# Redesigning a minibinder against glutaredoxin 2

The target is glutaredoxin 2 from an unclassified Nocardioides.

Target sequence: MPLIPPVHHSAGTPATGSQPAAAMRVTVVESEACHFCEDALAALSGFAQDHEFALDVVDIRSQTGQALVQRHRPSLTPLVLVDGEFFSQGRLPRRKFAKLLTARGLDG

Starting binder: PNRRLRFRGGSRRENRAFRFFLLIVDRLRGEMGEELEEIVDDVIAAAERGDVRYFIEYGEHFILEAASVTRDPRVRALLRRFRRELRRLAQ

Folding the sequences together gives this model.
Amino acid sequence: MPLIPPVHHSAGTPATGSQPAAAMRVTVVESEACHFCEDALAALSGFAQDHEFALDVVDIRSQTGQALVQRHRPSLTPLVLVDGEFFSQGRLPRRKFAKLLTARGLDG
Amino acid sequence: PNRRLRFRGGSRRENRAFRFFLLIVDRLRGEMGEELEEIVDDVIAAAERGDVRYFIEYGEHFILEAASVTRDPRVRALLRRFRRELRRLAQ
Repeated sequence: MPLIPPVHHSAGTPATGSQPAAAMRVTVVESEACHFCEDALAALSGFAQDHEFALDVVDIRSQTGQALVQRHRPSLTPLVLVDGEFFSQGRLPRRKFAKLLTARGLDG
Repeated sequence: PNRRLRFRGGSRRENRAFRFFLLIVDRLRGEMGEELEEIVDDVIAAAERGDVRYFIEYGEHFILEAASVTRDPRVRALLRRFRRELRRLAQ
């Protein structure tokens, strides 16, 4: 019964590329009139040109946005999550995000 | 009179806030990671443009990040003073 779950440790990956790209999901909880939100989305759009990750934008006023704010209790918007876990709030840290992409094998 | 605090066109409150910020940066020089350095650059740039709104926004983020990396009570006292000055500027 050979079920192959979504890959956590793809054995053939080193030569072929990155499975983490298919698994990585970035969620941005944004508010209106939010400079940091515009800045983060512009930066993430730039990263997305050369790297594969899913990007979800969630309005802070939505039911989902409120639930995420209640769970993570950010002091600033945007709240940025990677695979559902806290990554950053306010200004998106570009070097930290770039290092995350490298650690996941999502760059060259 | 040469390398005075460079909050462009800064009021007394703006200059005071920026002075506290710079003191904190000086005290954290050996402890700052890349994320904090990026924020510091943005705070300085906002002050040098005279952009009080961005100075306050980036300054608030700086306080949160700096508080996560410092255990020095003297720096924490400066952070509290800086937060107070930012609140006054935001009114």

All structures and outcomes here are a model's predictions, untested by experiment.

## Y54W

What does tryptophan do in place of Tyr54, on the binder's third helix? Computed binding goes up sharply. Tyrosine rests against the target's His35 and hydrogen-bonds to it. Tryptophan gives up that bond but covers both His35 and Phe36, so its broader ring probably suits this aromatic patch. Y54W joins the parent sequence, the design that each new step builds on.

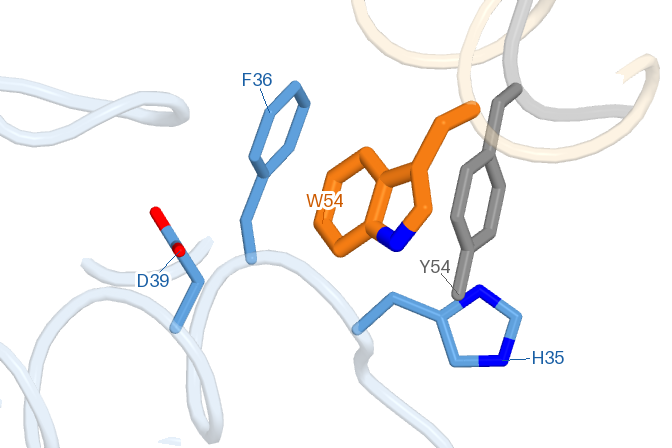
Y54W beside the target's His35, Phe36 and Asp39, with the old side chain gray, the new one orange and target residues blue. Dashes in these pictures mark polar contacts in a single prediction; a bond that most other predictions lack is treated as absent in the text.

## E57A

Can the binder's Glu57, one turn along, shrink to alanine? This design comes out far behind in the prediction. Both residues touch the target's Phe36, but only glutamate can hydrogen-bond to His35, which likely explains the loss. Glu57 stays.

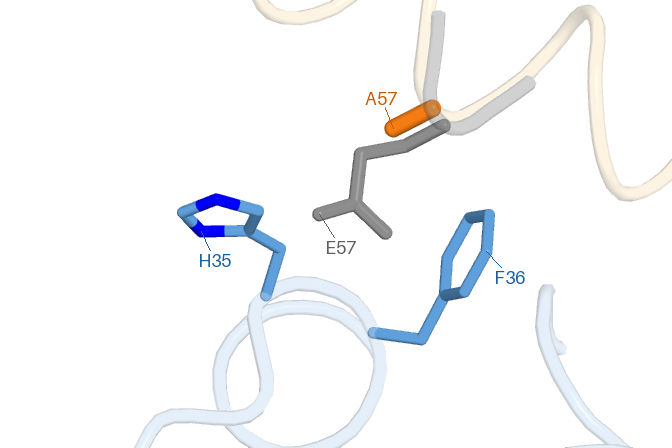
E57A with the target's His35 and Phe36.

## A45E and W54Y

What if the binder takes glutamate at 45 and returns to tyrosine at 54? The predicted effect is strongly negative, and neither replacement is kept. Position 45 has no stable contact with the target either way. Tyr54 regains its hydrogen bond to the target's His35 but leaves Phe36, while binder Glu57 loses its own bond to His35. That fits the first step, though A45E may contribute.

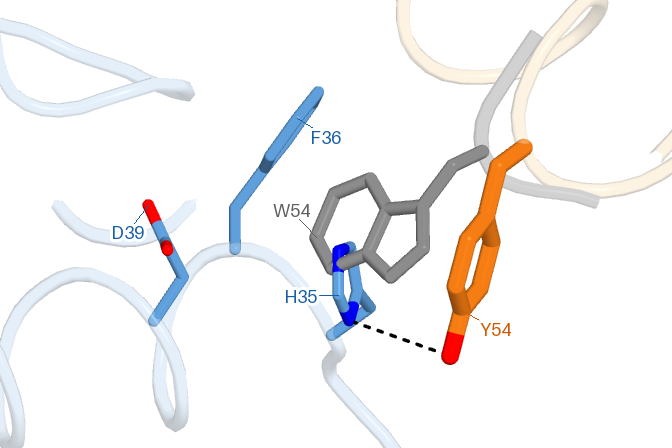
W54Y with the target's His35, Phe36 and Asp39.

## E34K and E35D

How does the binder's second helix take lysine at 34 and aspartate at 35? By the model, it is much less likely to bind, so the parent sequence stands. Glu34 forms salt bridges with the target's Arg95 and Lys99, and Glu35 lies against Pro93. The variant cannot be placed reliably, leaving its contacts unknown. Repulsion between lysine and those positive residues is a plausible cause.

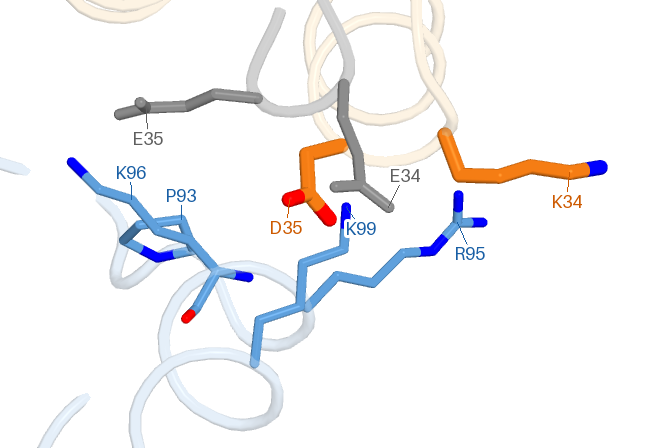
E34K and E35D near the target's Pro93, Arg95, Lys96 and Lys99.

## E34S and E57P

What about serine at 34 with proline at 57? Computed binding drops steeply, and both are discarded. Ser34 still touches the target's Arg95, but the salt bridges from this position disappear. Pro57 meets the target's Phe36 without bonding to His35, and proline can also distort a helix. Either replacement could be responsible.

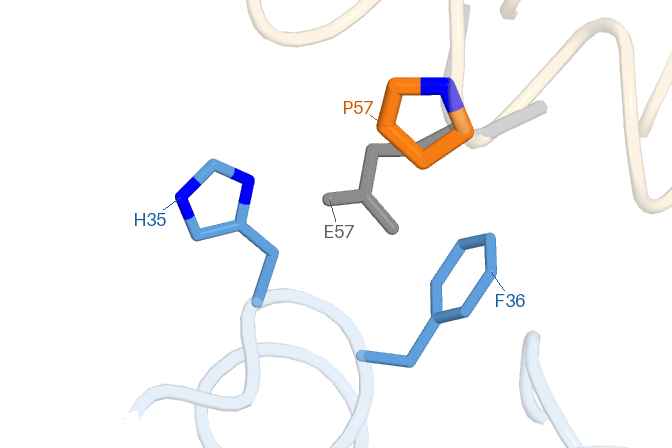
E57P with the target's His35 and Phe36.

## W54R

Can arginine stand in for the binder's Trp54? It is predicted to diminish binding greatly. Like tyrosine, arginine hydrogen-bonds to the target's His35 and misses Phe36. The binder's Arg53 and Glu57 also lose interactions with His35. Covering both target rings seems to matter more here than a hydrogen bond, and Trp54 remains.

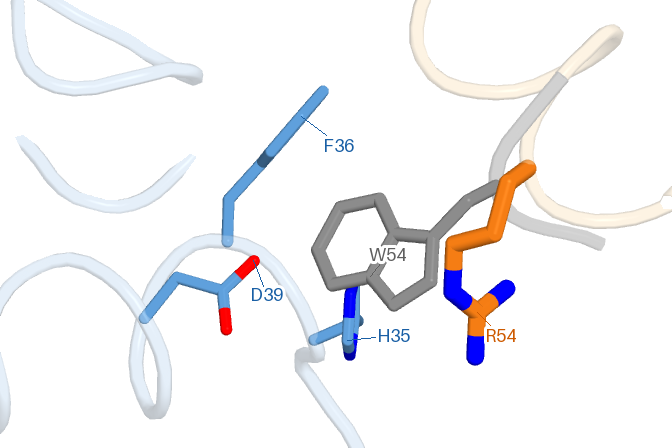
W54R with the target's His35, Phe36 and Asp39.

## R53E

Does reversing the charge at binder position 53 matter? Computed binding is essentially unchanged. Arginine leans on the target's His35 and hydrogen-bonds to it, whereas glutamate only grazes it. That interaction appears dispensable, but the parent sequence keeps Arg53.

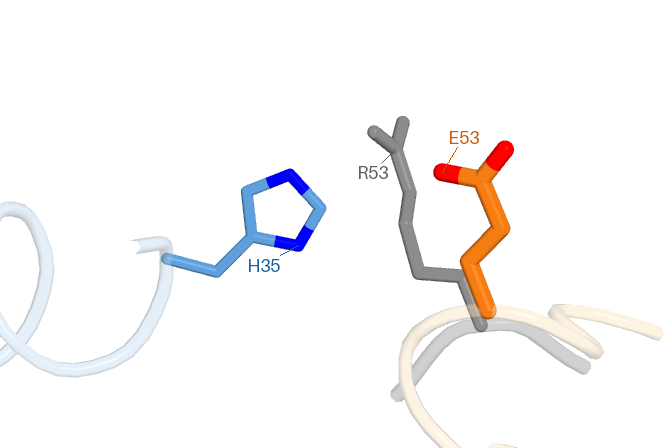
R53E with the target's His35.

## L64K

What happens when Leu64, further along the third helix, becomes lysine? The design falls far behind in the prediction and is dropped. Leucine nestles against the target's Ser75, Leu76 and Gln89. With lysine, the model finds no trustworthy arrangement of the complex. A charge may be poorly tolerated beside the greasy Leu76.

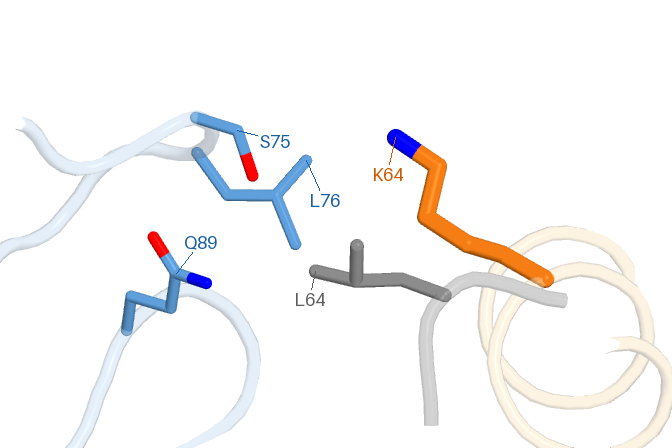
L64K near the target's Ser75, Leu76 and Gln89.

## Y58L and H61Q

How do leucine at 58 and glutamine at 61 fare in the third helix? Together they are predicted to boost binding greatly, and both enter the parent sequence. Leu58 touches the target's Phe36 and Arg91, as tyrosine does. Gln61 gives up histidine's contact with Phe36 but still lies against Leu76, Gly90 and Arg91, hydrogen-bonding to the backbone of Gln89 and Arg91.

Elsewhere, binder Glu35 shifts from the target's Pro93 to Lys96, and Glu38 gains contact with Arg94. Removing the bulky rings may let the helices settle better, but neither replacement can be credited alone.

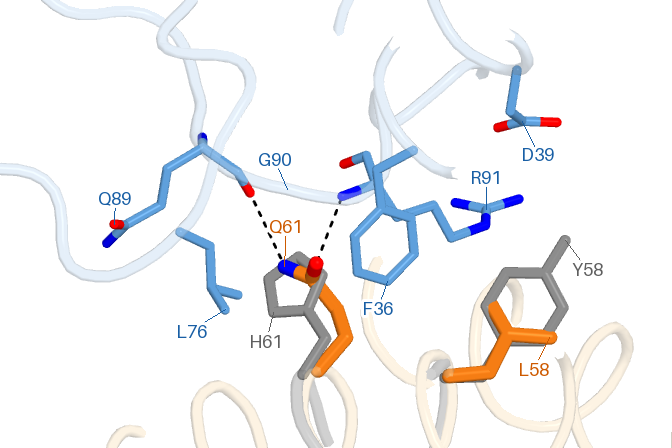
Y58L and H61Q with the target's Phe36, Asp39, Leu76, Gln89, Gly90 and Arg91.

## I39L and E57A

What does the new parent sequence make of leucine at 39 and alanine at 57? The predicted effect is negative, so neither is adopted. Isoleucine and leucine both just brush the target's Arg91. The clearer change is at 57, where alanine keeps contact with the target's Phe36 but loses His35.

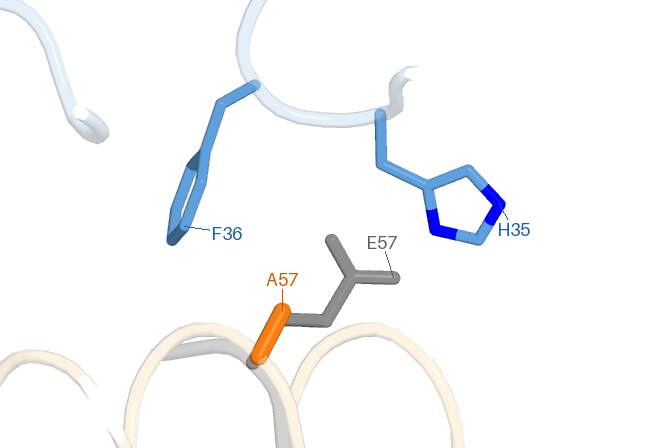
E57A with the target's His35 and Phe36.

## E57A alone

And E57A by itself in this parent sequence? Computed binding goes down, and Glu57 stays. Both the hydrogen bond and the packing against the target's His35 vanish, suggesting that this replacement could account for the previous result without I39L.

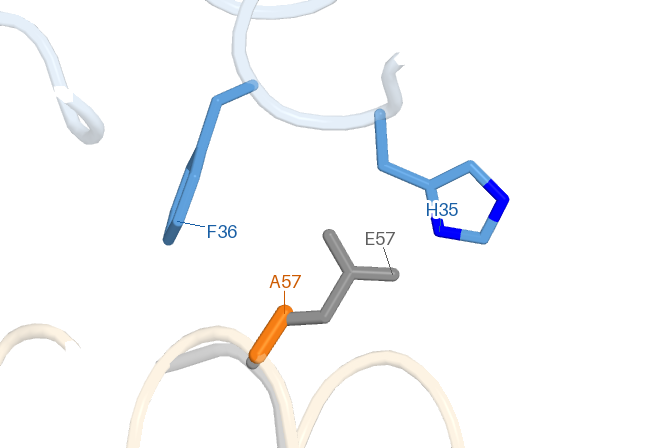
E57A on its own, beside the target's His35 and Phe36.

## E35D and E57A

Does adding E35D change the picture for E57A? The pair comes out behind in the prediction and is set aside. Binder Asp35 touches the target's Lys96 just as glutamate does, while Ala57 again loses His35. The shorter acid offers no evident rescue.

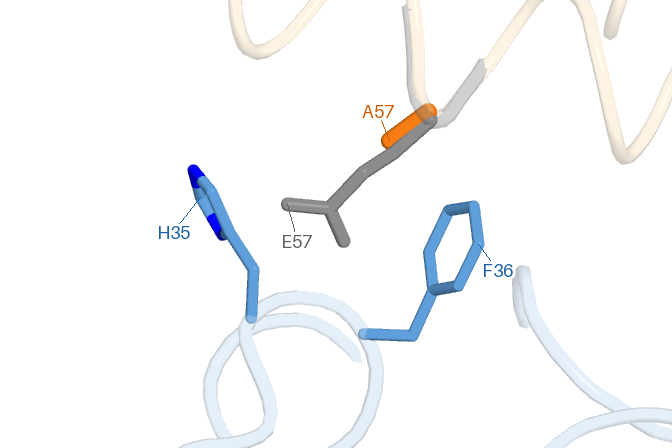
E57A near the target's His35 and Phe36.

## V43A and E57A

What if E57A comes with V43A, in the second helix? The prediction is roughly level with the parent sequence, which is retained. Ala57 still lacks contact with the target's His35, and position 43 has no lasting target contact as valine or alanine. Since E57A alone is unfavorable, V43A seems to compensate indirectly, perhaps by adjusting how the binder's helices sit.

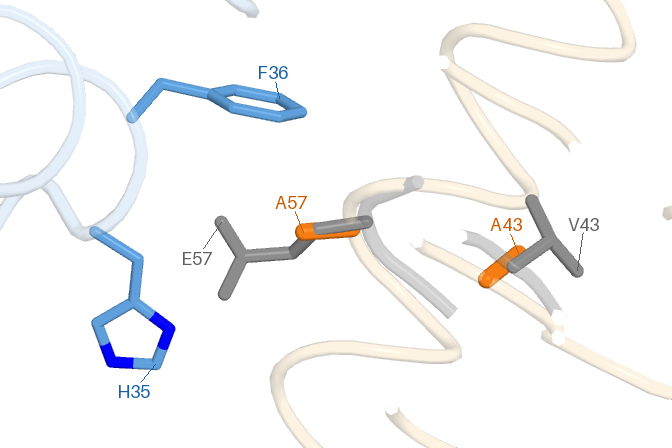
V43A and E57A, with the target's His35 and Phe36.

## E35D and V43A

How do E35D and V43A behave with Glu57 in place? The design is more likely to bind, by the model, and becomes the parent sequence. Binder Asp35 now touches the target's Pro93 as well as Lys96, and binder Ile39 and Asp42 settle against Arg91. Ala43 still makes no steady target contact. The previous step hints that V43A helps, but the share of each replacement is uncertain.

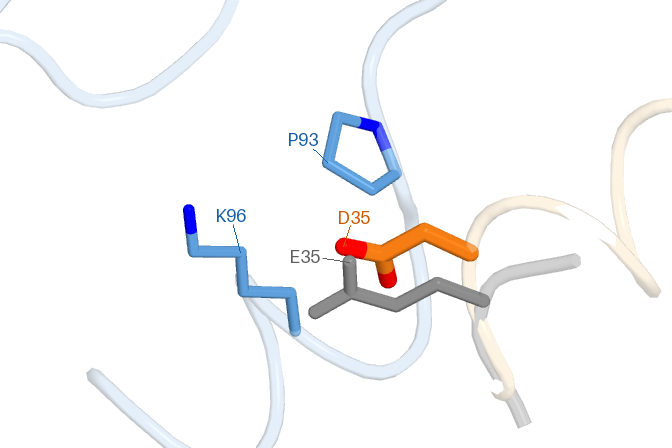
E35D with the target's Pro93 and Lys96.

## D35M

Does binder position 35 need an acid at all? With methionine, computed binding holds about steady. Met35 keeps the contact with the target's Pro93 and lets go of Lys96, while binder Glu37 gains a salt bridge to Arg95. Charge at 35 looks optional, though Asp35 stays.

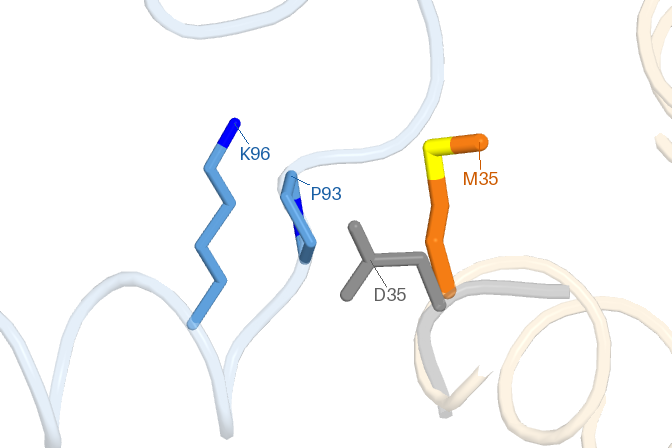
D35M with the target's Pro93 and Lys96.

## D35N and Q61E

What follows from an amide at 35 and an acid at 61? The pair is predicted to diminish binding and is not kept. Asn35 retains the target's Pro93 but loses Lys96, much as methionine does without penalty. Suspicion therefore falls on Glu61, which gains contact with the target's Phe36 but loses the hydrogen bond to Gln89's backbone. Unlike glutamine, a charged glutamate side chain cannot donate such a bond.

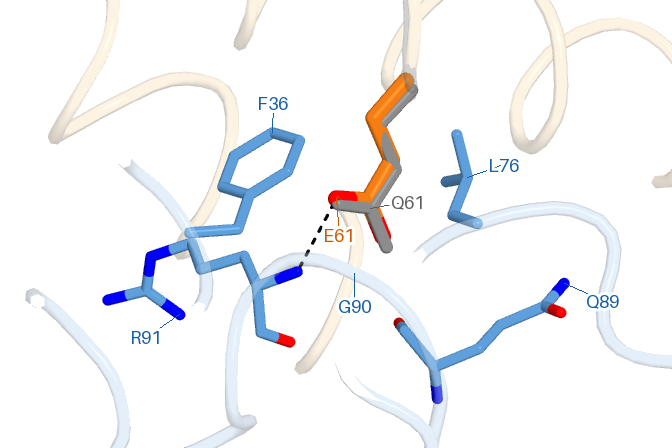
Q61E with the target's Phe36, Leu76, Gln89, Gly90 and Arg91.

## What this target wants

The best design carries E35D, V43A, Y54W, Y58L and H61Q, and comes out far ahead of the starting binder in the prediction.

Final binder: PNRRLRFRGGSRRENRAFRFFLLIVDRLRGEMGEDLEEIVDDAIAAAERGDVRWFIELGEQFILEAASVTRDPRVRALLRRFRRELRRLAQ

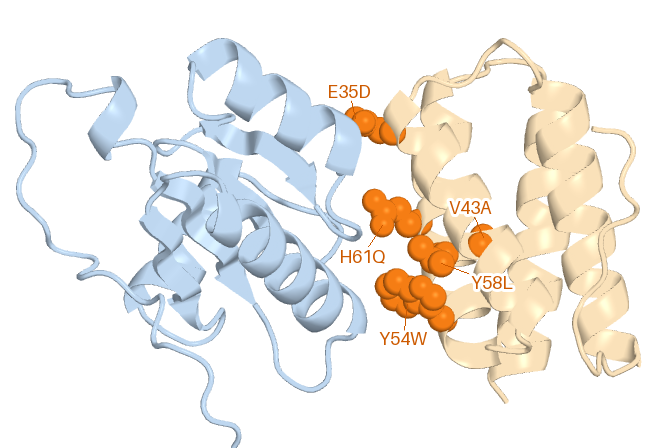
The final complex, with the target pale blue, the binder pale orange and side chains that differ from the start as orange spheres.

On the binder's third helix, the predictions favor a broad aromatic, Trp54, across the target's His35 and Phe36, with Glu57 hydrogen-bonding to His35. They favor Leu58 paired with Gln61, whose neutral amide reaches the backbone of the target's Gln89 and Arg91, and a hydrophobic Leu64 against Leu76.

On the second helix, the favored design sets acids against the target's positive residues: Glu34 with Lys99, Glu38 with Arg91 and Arg95, and Asp42 with Arg91. The last two positions are never varied, so their value is inferred from contacts. A small residue at 43 appears helpful, while 35 and 53 tolerate change.

The predictions argue against tyrosine or arginine at 54, alanine at 57 and lysine at 64. On the weaker evidence of paired replacements, they also disfavor losing the acid at 34, and introducing proline at 57 or glutamate at 61.